Side-chain replacements in a nanobody designed against a Sphingomonas carrier domain-containing protein

The target is a carrier domain-containing protein from Sphingomonas.

Target sequence: MSELPELLRSVWVRVAADVEPPLDPEVHDDLNVIDQVDSFTIVNLLLETEAAIEQETGTYVTLADETIFDTAKSPLRRWADWVAYVEARRG

Starting nanobody, numbered sequentially rather than by an antibody scheme: QVQLQESGGGLVQPGGSLRLSCAASGTTLSNGFLGWYRQAPGKERELVASIILESYIEYAESVEGRFTISRDNVKNTLYLQMNSLKPEDTAMYYCRDRRSNSWGQGTQVTVSS

This is the structural model for those sequences.
């Protein structure tokens, strides 16, 4: 089973490559995703992350929540917060 | 099996209105990543309006103020109310649920004087 931060990093690398123009694929604790992407890309990130977790664990986990789209409160404001958010919901 | 079926398209004069419906089966729309898209001949399919989860709604700039997306969770149906229609709104309109990655077959809207 992959470590969660590594799984999430691999998802970000793919999502960042598909944005026009491409975004920097490197992650660090203070990486702000929410201000770099539109809502369409946030949906892609959510769905790819849910799929990756299901593929690794065999269990579907719902990550989608309206707080993710709230630019002031979103865990996507800091990569470290995003990792913690997913960890708390993966169980 | 997920199925989405659009209806409500037709021929209308400029300034007119239409309401499109997208009935869903095999999935619930209440927690979906839903949208209406359109494709005019020779153009790429473009997002017109989206409703994400319960209440996060976005519109393409070209339709904002004229179109309204809504959802009836009891009827499991997505709607697009289109007012003040223009010839440039002429297109095939499709509904999509991004969670199930499903598309409807489309309904034609033609705005012509």
């Amino acid at each position: 089973m992959s470590e969660l931060p590594e799984l999430l990093r691999s998802v970000w690398v793919r999502v960042a490559a598909d944005v026009e123009p491409p975004l920097d694929p490197e992650v660090h604790d203070d990486l702000n995703v929410i201000d770099q992407v539109d809502s369409f890309t946030i949906v892609n990130l959510l769905l790819e992350t849910e799929a990756a977790i299901e593929q690794e664990t065999g269990t579907y986990v719902t990550l989608a929540d309206e707080t993710i789209f709230d630019t002031a409160k979103s865990p996507l404001r800091r990569w470290a917060d995003w990792v913690a958010y997913v960890e708390a919901r993966r169980g | 099996q997920v199925q989405l079926q659009e209806s409500g398209g037709g021929l209308v004069q400029p300034g007119g209105s239409l309401r499109l419906s997208c009935a869903a089966s095999g999935t619930t729309l209440s927690n979906g990543f839903l949208g209406w898209y359109r494709q005019a001949p020779g153009k790429e399919r473009e997002l017109v309006a989206s409703i994400i989860l319960e209440s996060y709604i976005e519109y393409a700039e070209s339709v904002e103020g004229r179109f309204t997306i809504s959802r009836d969770n009891v009827k499991n149906t997505l709607y697009l109310q289109m007012n003040s229609l223009k010839p440039e709104d002429t297109a095939m309109y499709y509904c999509r649920d991004r969670r199930s990655n499903s598309w409807g077959q489309g309904t034609q809207v033609t705005v012509s004087s």

All structures and effects on binding come from computational prediction of the interface, and none is measured.

Design 1 introduces F33Y and R98K into the starting nanobody and is strongly disfavored by the calculation. In the starting complex, binder F33 in CDR1 rests against target V43, L46 and A64. Binder R98 in CDR3 lies along target F40 and V43 and hydrogen bonds to N44 and the F40 backbone. The variant cannot be placed reliably, so its contacts are unknown. A hydroxyl may suit the nonpolar patch poorly, and lysine may not reproduce the hydrogen bonds of arginine. The starting nanobody remains the current lead.

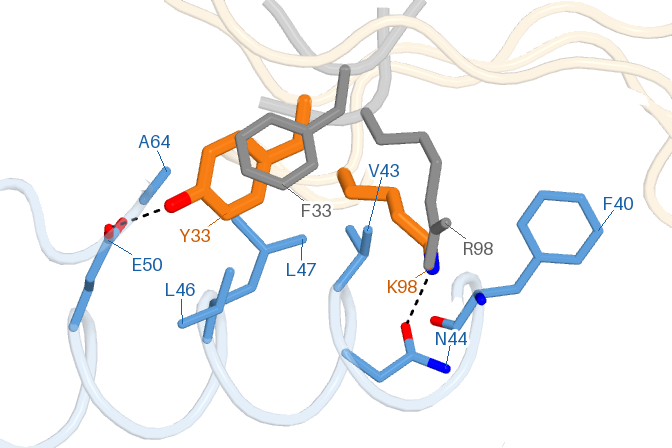
F33Y and R98K near target F40, V43, N44, L46 and A64, with old side chains in gray, new ones in orange and target residues in blue. Each close-up shows one of several predicted models, with close polar atoms joined by dashes; the text follows the consensus of the predictions, so the two can differ.

Design 2, with Y56N and R98F, underperforms by a wide margin in silico. Binder Y56 in CDR2 originally touches target S39 and F69, and no dependable binding mode emerges after the replacements. Asparagine offers less nonpolar surface and phenylalanine lacks the hydrogen bond donors of the arginine side chain, so either could contribute.

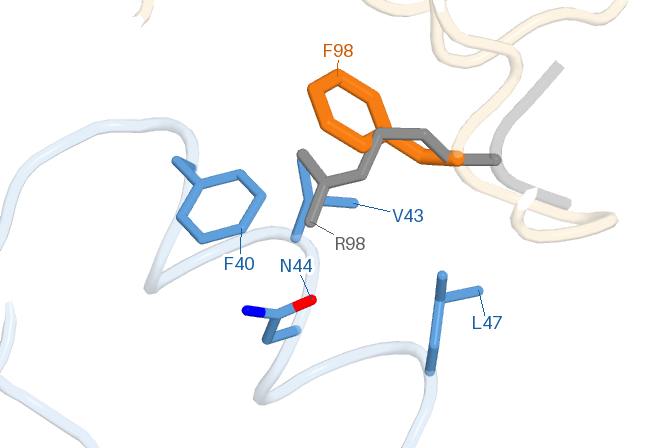
R98F beside target F40, V43, N44 and L47.

For L53G and E58N in design 3, the predicted effect is strongly negative. In the current lead, binder L53 covers target A64, D65 and E66, while binder E58 hydrogen bonds to target S39. The variant's position is uncertain, but glycine removes the covering side chain and may loosen CDR2, and the shorter asparagine may not reach the serine.

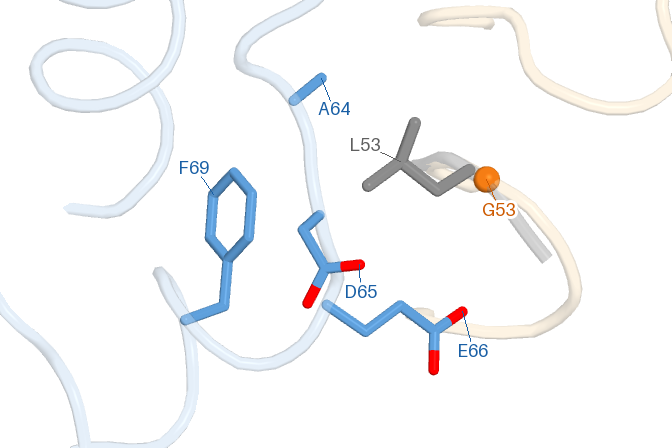
L53G, overlaid on the earlier design's pose, with target A64, D65, E66 and F69.

Design 4 pairs E58N with R98E and is predicted to be highly deleterious. The replacements alter the binder's hydrogen bonding partners for target S39, F40 and N44, and no reliable complex results. A glutamate carboxylate cannot donate hydrogen bonds as arginine does, which plausibly accounts for part of the loss.

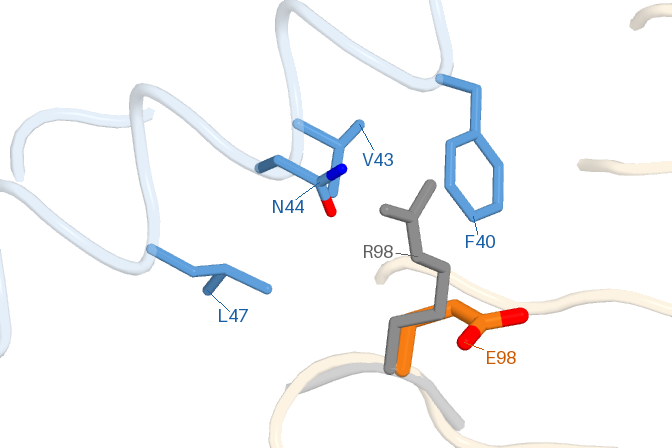
R98E, overlaid on the earlier design's pose, with target F40, V43, N44 and L47.

Y56A and R98K, combined in design 5, are heavily disfavored. Although the new contacts cannot be assigned, alanine is probably too short to replace the tyrosine against target F69. Lysine keeps the positive charge at binder position 98, but as in design 1, its effect cannot be separated from that of its partner.

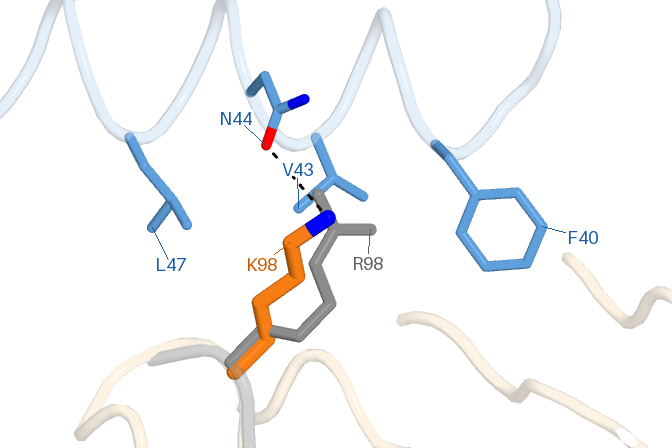
R98K beside target F40, V43, N44 and L47.

Design 6 carries L53T and S55N and falls far below the current lead in silico. Both original binder residues meet target E66, L53 through packing and S55 through backbone and side-chain hydrogen bonds. The variant has no well-defined placement. Threonine may cover too little surface, and asparagine may hold its polar group at the wrong distance.

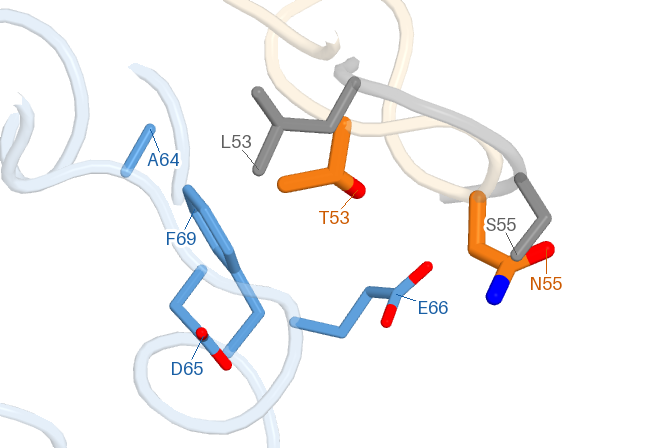
L53T and S55N with target A64, D65, E66 and F69.

In design 7, L53F and S55A have a negative predicted effect, though a milder one than the preceding pair. The binding mode is again unresolved. Alanine lacks the hydroxyl that binder S55 offers target E66, while phenylalanine stays hydrophobic but may fit less well than leucine over target A64 and D65.

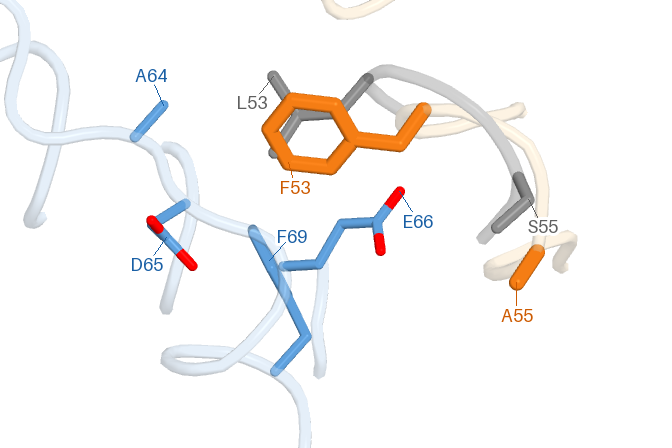
L53F and S55A with target A64, D65, E66 and F69.

Design 8 combines S55T and Y56M and is predicted to be about neutral. Binder T55 preserves the backbone and side-chain hydrogen bonds to target E66, and binder M56 stays against target F69 while losing the contact with S39. This suggests that a small hydroxyl-bearing residue suffices at position 55 and that position 56 need not be aromatic. Neither replacement is carried forward.

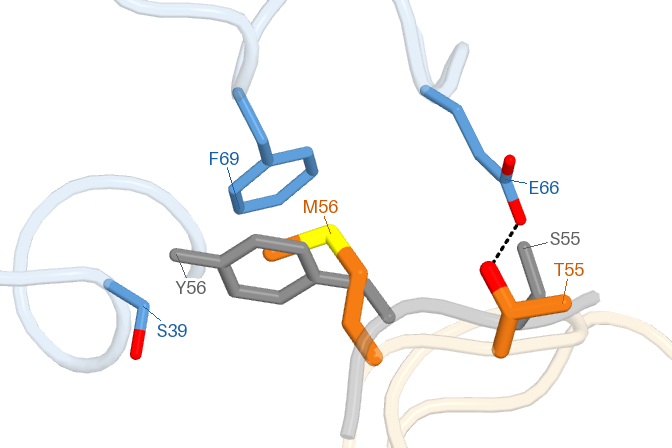
S55T and Y56M with target S39, E66 and F69.

Design 9, with E54K and R98W, outperforms the starting nanobody by a wide margin in silico and becomes the current lead. Binder E54 places a negative charge near target E66, whereas K54 removes that likely repulsion and keeps the backbone hydrogen bond. Binder W98 gives up the hydrogen bonds of arginine and lies against target S39, F40 and V43, a largely nonpolar helical surface that plausibly suits a broad indole ring. Elsewhere, binder R96 gains contact with target F40, and binder R99 trades its salt bridge to target E50 and hydrogen bond to target Y60 for contact with target L47. The gain cannot be assigned to either replacement alone, and both are carried forward.

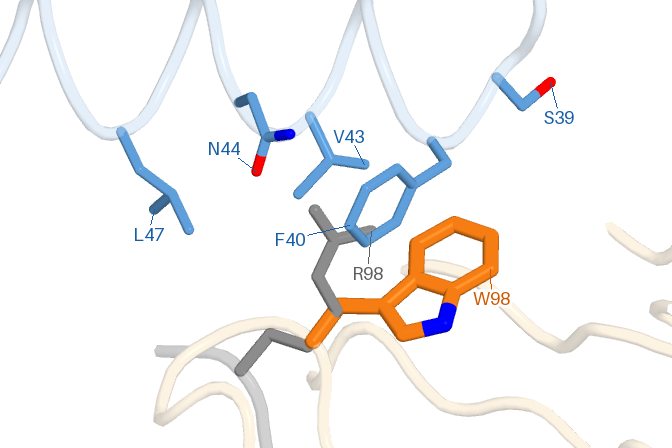
R98W beside target S39, F40, V43, N44 and L47.

Adding F33L and W98M to this lead gives design 10, which is strongly disfavored by the calculation. In the lead, binder F33 contacts target V43 and A64, and binder W98 also meets V43. With both rings removed, no trustworthy complex is obtained. The new residues are still hydrophobic, so size and shape probably matter at one or both positions.

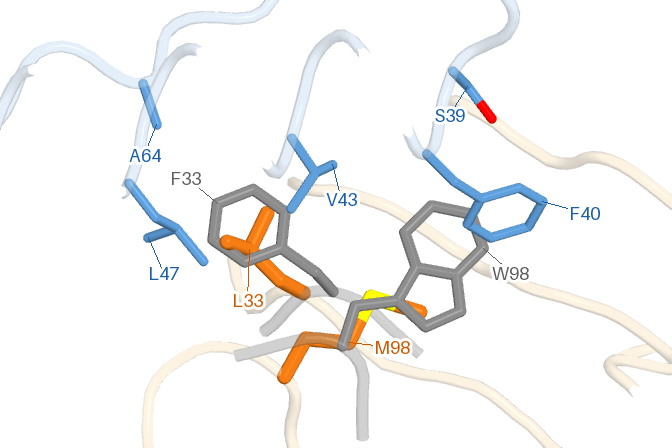
F33L and W98M with target S39, F40, V43, L47 and A64.

Design 11 introduces S55N and Y56N, and the predicted effect is large and negative. In the current lead, binder S55 hydrogen bonds to target E66 while binder Y56 leans on target E66 and F69. The variant's contacts are undetermined, but adjacent asparagines may disturb both the hydrogen bond geometry and the nonpolar packing.

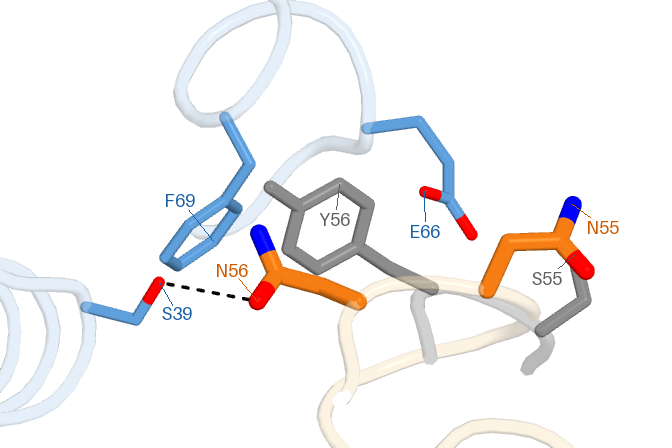
S55N and Y56N with target S39, E66 and F69.

F33V and S55N make up design 12, which greatly underperforms in silico. No convincing placement is found. Valine may be too short to span target V43 and A64 as binder F33 does, and asparagine again displaces the hydroxyl directed at target E66.

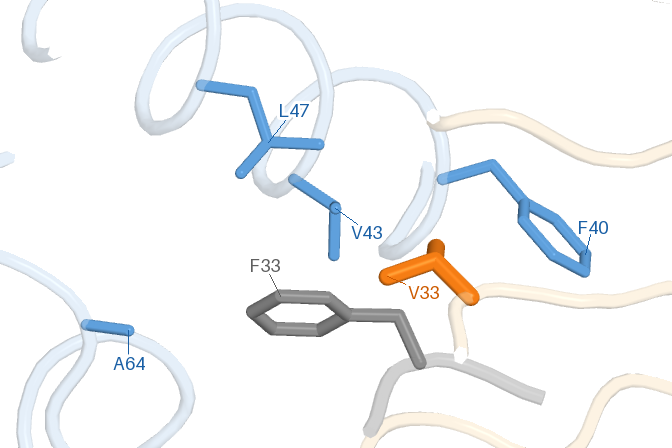
F33V beside target F40, V43, L47 and A64.

Design 13, containing F33N and Y56V, is predicted to be severely deleterious. A polar amide replaces the ring facing target V43 and A64, and a smaller hydrophobic group replaces the ring facing target E66 and F69. Loss of nonpolar contact at binder position 33 is a plausible cause, but the complex is too uncertain to confirm it.

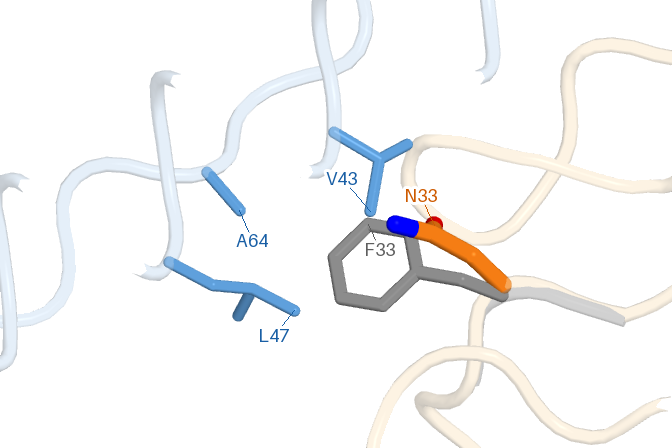
F33N, overlaid on the earlier design's pose, with target V43, L47 and A64.

Design 14 couples the reversion K54E with Y56N and is sharply disfavored. Its binding mode is unresolved. Glutamate presumably restores the repulsion with target E66, and asparagine offers little to target F69. Because Y56N also appears in other poorly performing designs, this result does not isolate the value of binder K54.

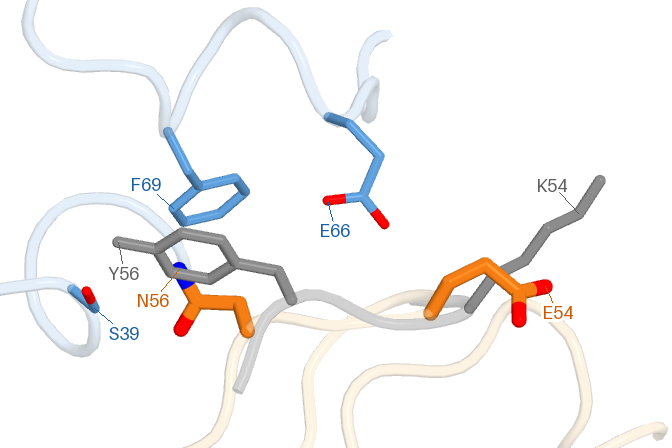
K54E and Y56N with target S39, E66 and F69.

With L53F and W98L, design 15 has a strongly negative predicted effect. The side chain facing target A64, D65 and E66 grows, while the one facing target S39, F40 and V43 shrinks. Crowding at the first site or poor coverage of the second could be responsible, although no reliable structure distinguishes them.

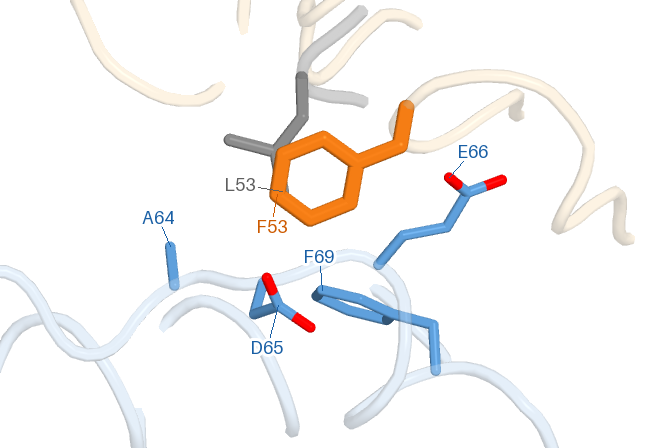
L53F beside target A64, D65, E66 and F69.

Design 16 brings together Y56N and W98F and substantially underperforms the current lead in silico. The new contacts cannot be established. Phenylalanine retains a ring for target F40 and V43 but is smaller than tryptophan, and the polar replacement facing target F69 could itself explain the loss.

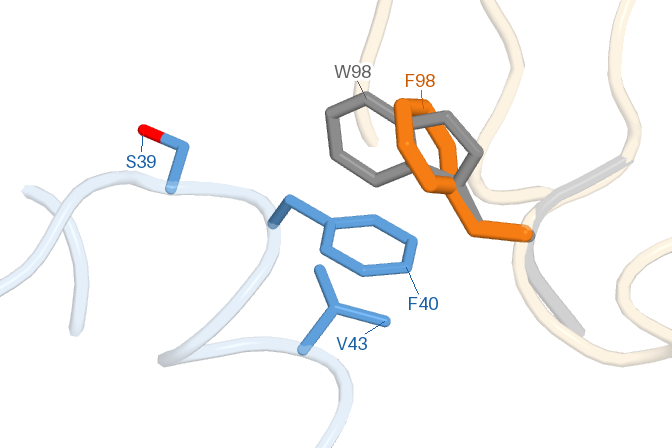
W98F, overlaid on the earlier design's pose, with target S39, F40 and V43.

L53K and Y56L in design 17 are predicted to be highly deleterious. Lysine might be expected to complement target D65 and E66, yet the variant finds no settled position. Since methionine is tolerated at binder position 56 in design 8, the loss of L53 packing seems the likelier cause, though a poor fit of L56 is not excluded.

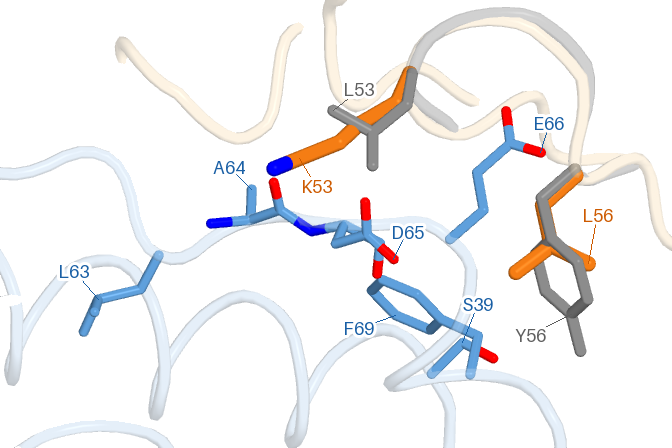
L53K and Y56L, overlaid on the earlier design's pose, with target S39, A64, D65, E66 and F69.

Design 18 introduces Y56V and R96M and is favored by the calculation, becoming the current lead. Binder V56 maintains the tyrosine's contacts with target E66 and F69 using a more compact side chain. Binder M96 has no persistent target contact, whereas R96 touches target F40. These contacts do not explain the gain, and neither replacement can be credited alone. The tolerance of V56 here does point to F33N as the main liability in design 13.

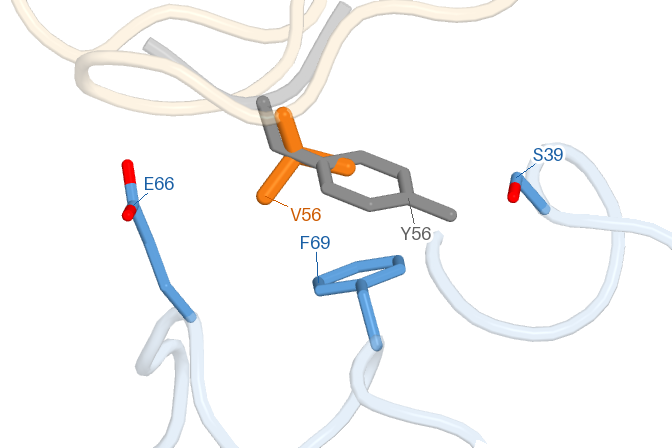
Y56V beside target S39, E66 and F69.

Design 18 is the best overall and carries E54K, Y56V, R96M and R98W. It far outperforms the starting nanobody in silico, and its interface is predicted with moderate confidence.

Final sequence: QVQLQESGGGLVQPGGSLRLSCAASGTTLSNGFLGWYRQAPGKERELVASIILKSVIEYAESVEGRFTISRDNVKNTLYLQMNSLKPEDTAMYYCMDWRSNSWGQGTQVTVSS

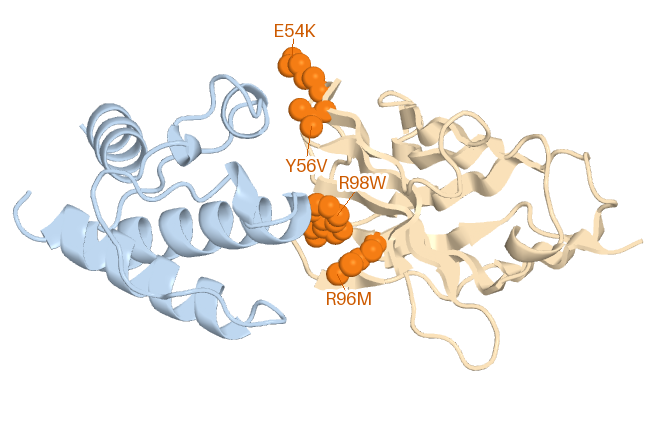
The whole final complex, with the target in pale blue, the binder in pale orange and side chains that differ from the start as orange spheres.

Against this target, the predictions favor large nonpolar side chains on the helical face formed by target F40, V43 and L47. Binder W98 covers target F40 and V43, binder F33 spans target V43, L47 and A64, and binder R99 adds contact with L47. In CDR2, the calculations favor leucine at position 53 over target A64, D65 and E66, lysine rather than glutamate at 54, and serine or threonine at 55 to hydrogen bond with target E66. Target F69 is met by binder I52 and by position 56, where valine, tyrosine and methionine each provide suitable nonpolar surface. Binder E58 retains its hydrogen bond to target S39.

The predictions argue against replacing binder F33, L53 or E58 with the residues tried, shrinking W98, placing asparagine or alanine at 55 or 56, or putting negative charge beside target E66. Because every design changes two residues at once, these preferences for single positions remain inferences.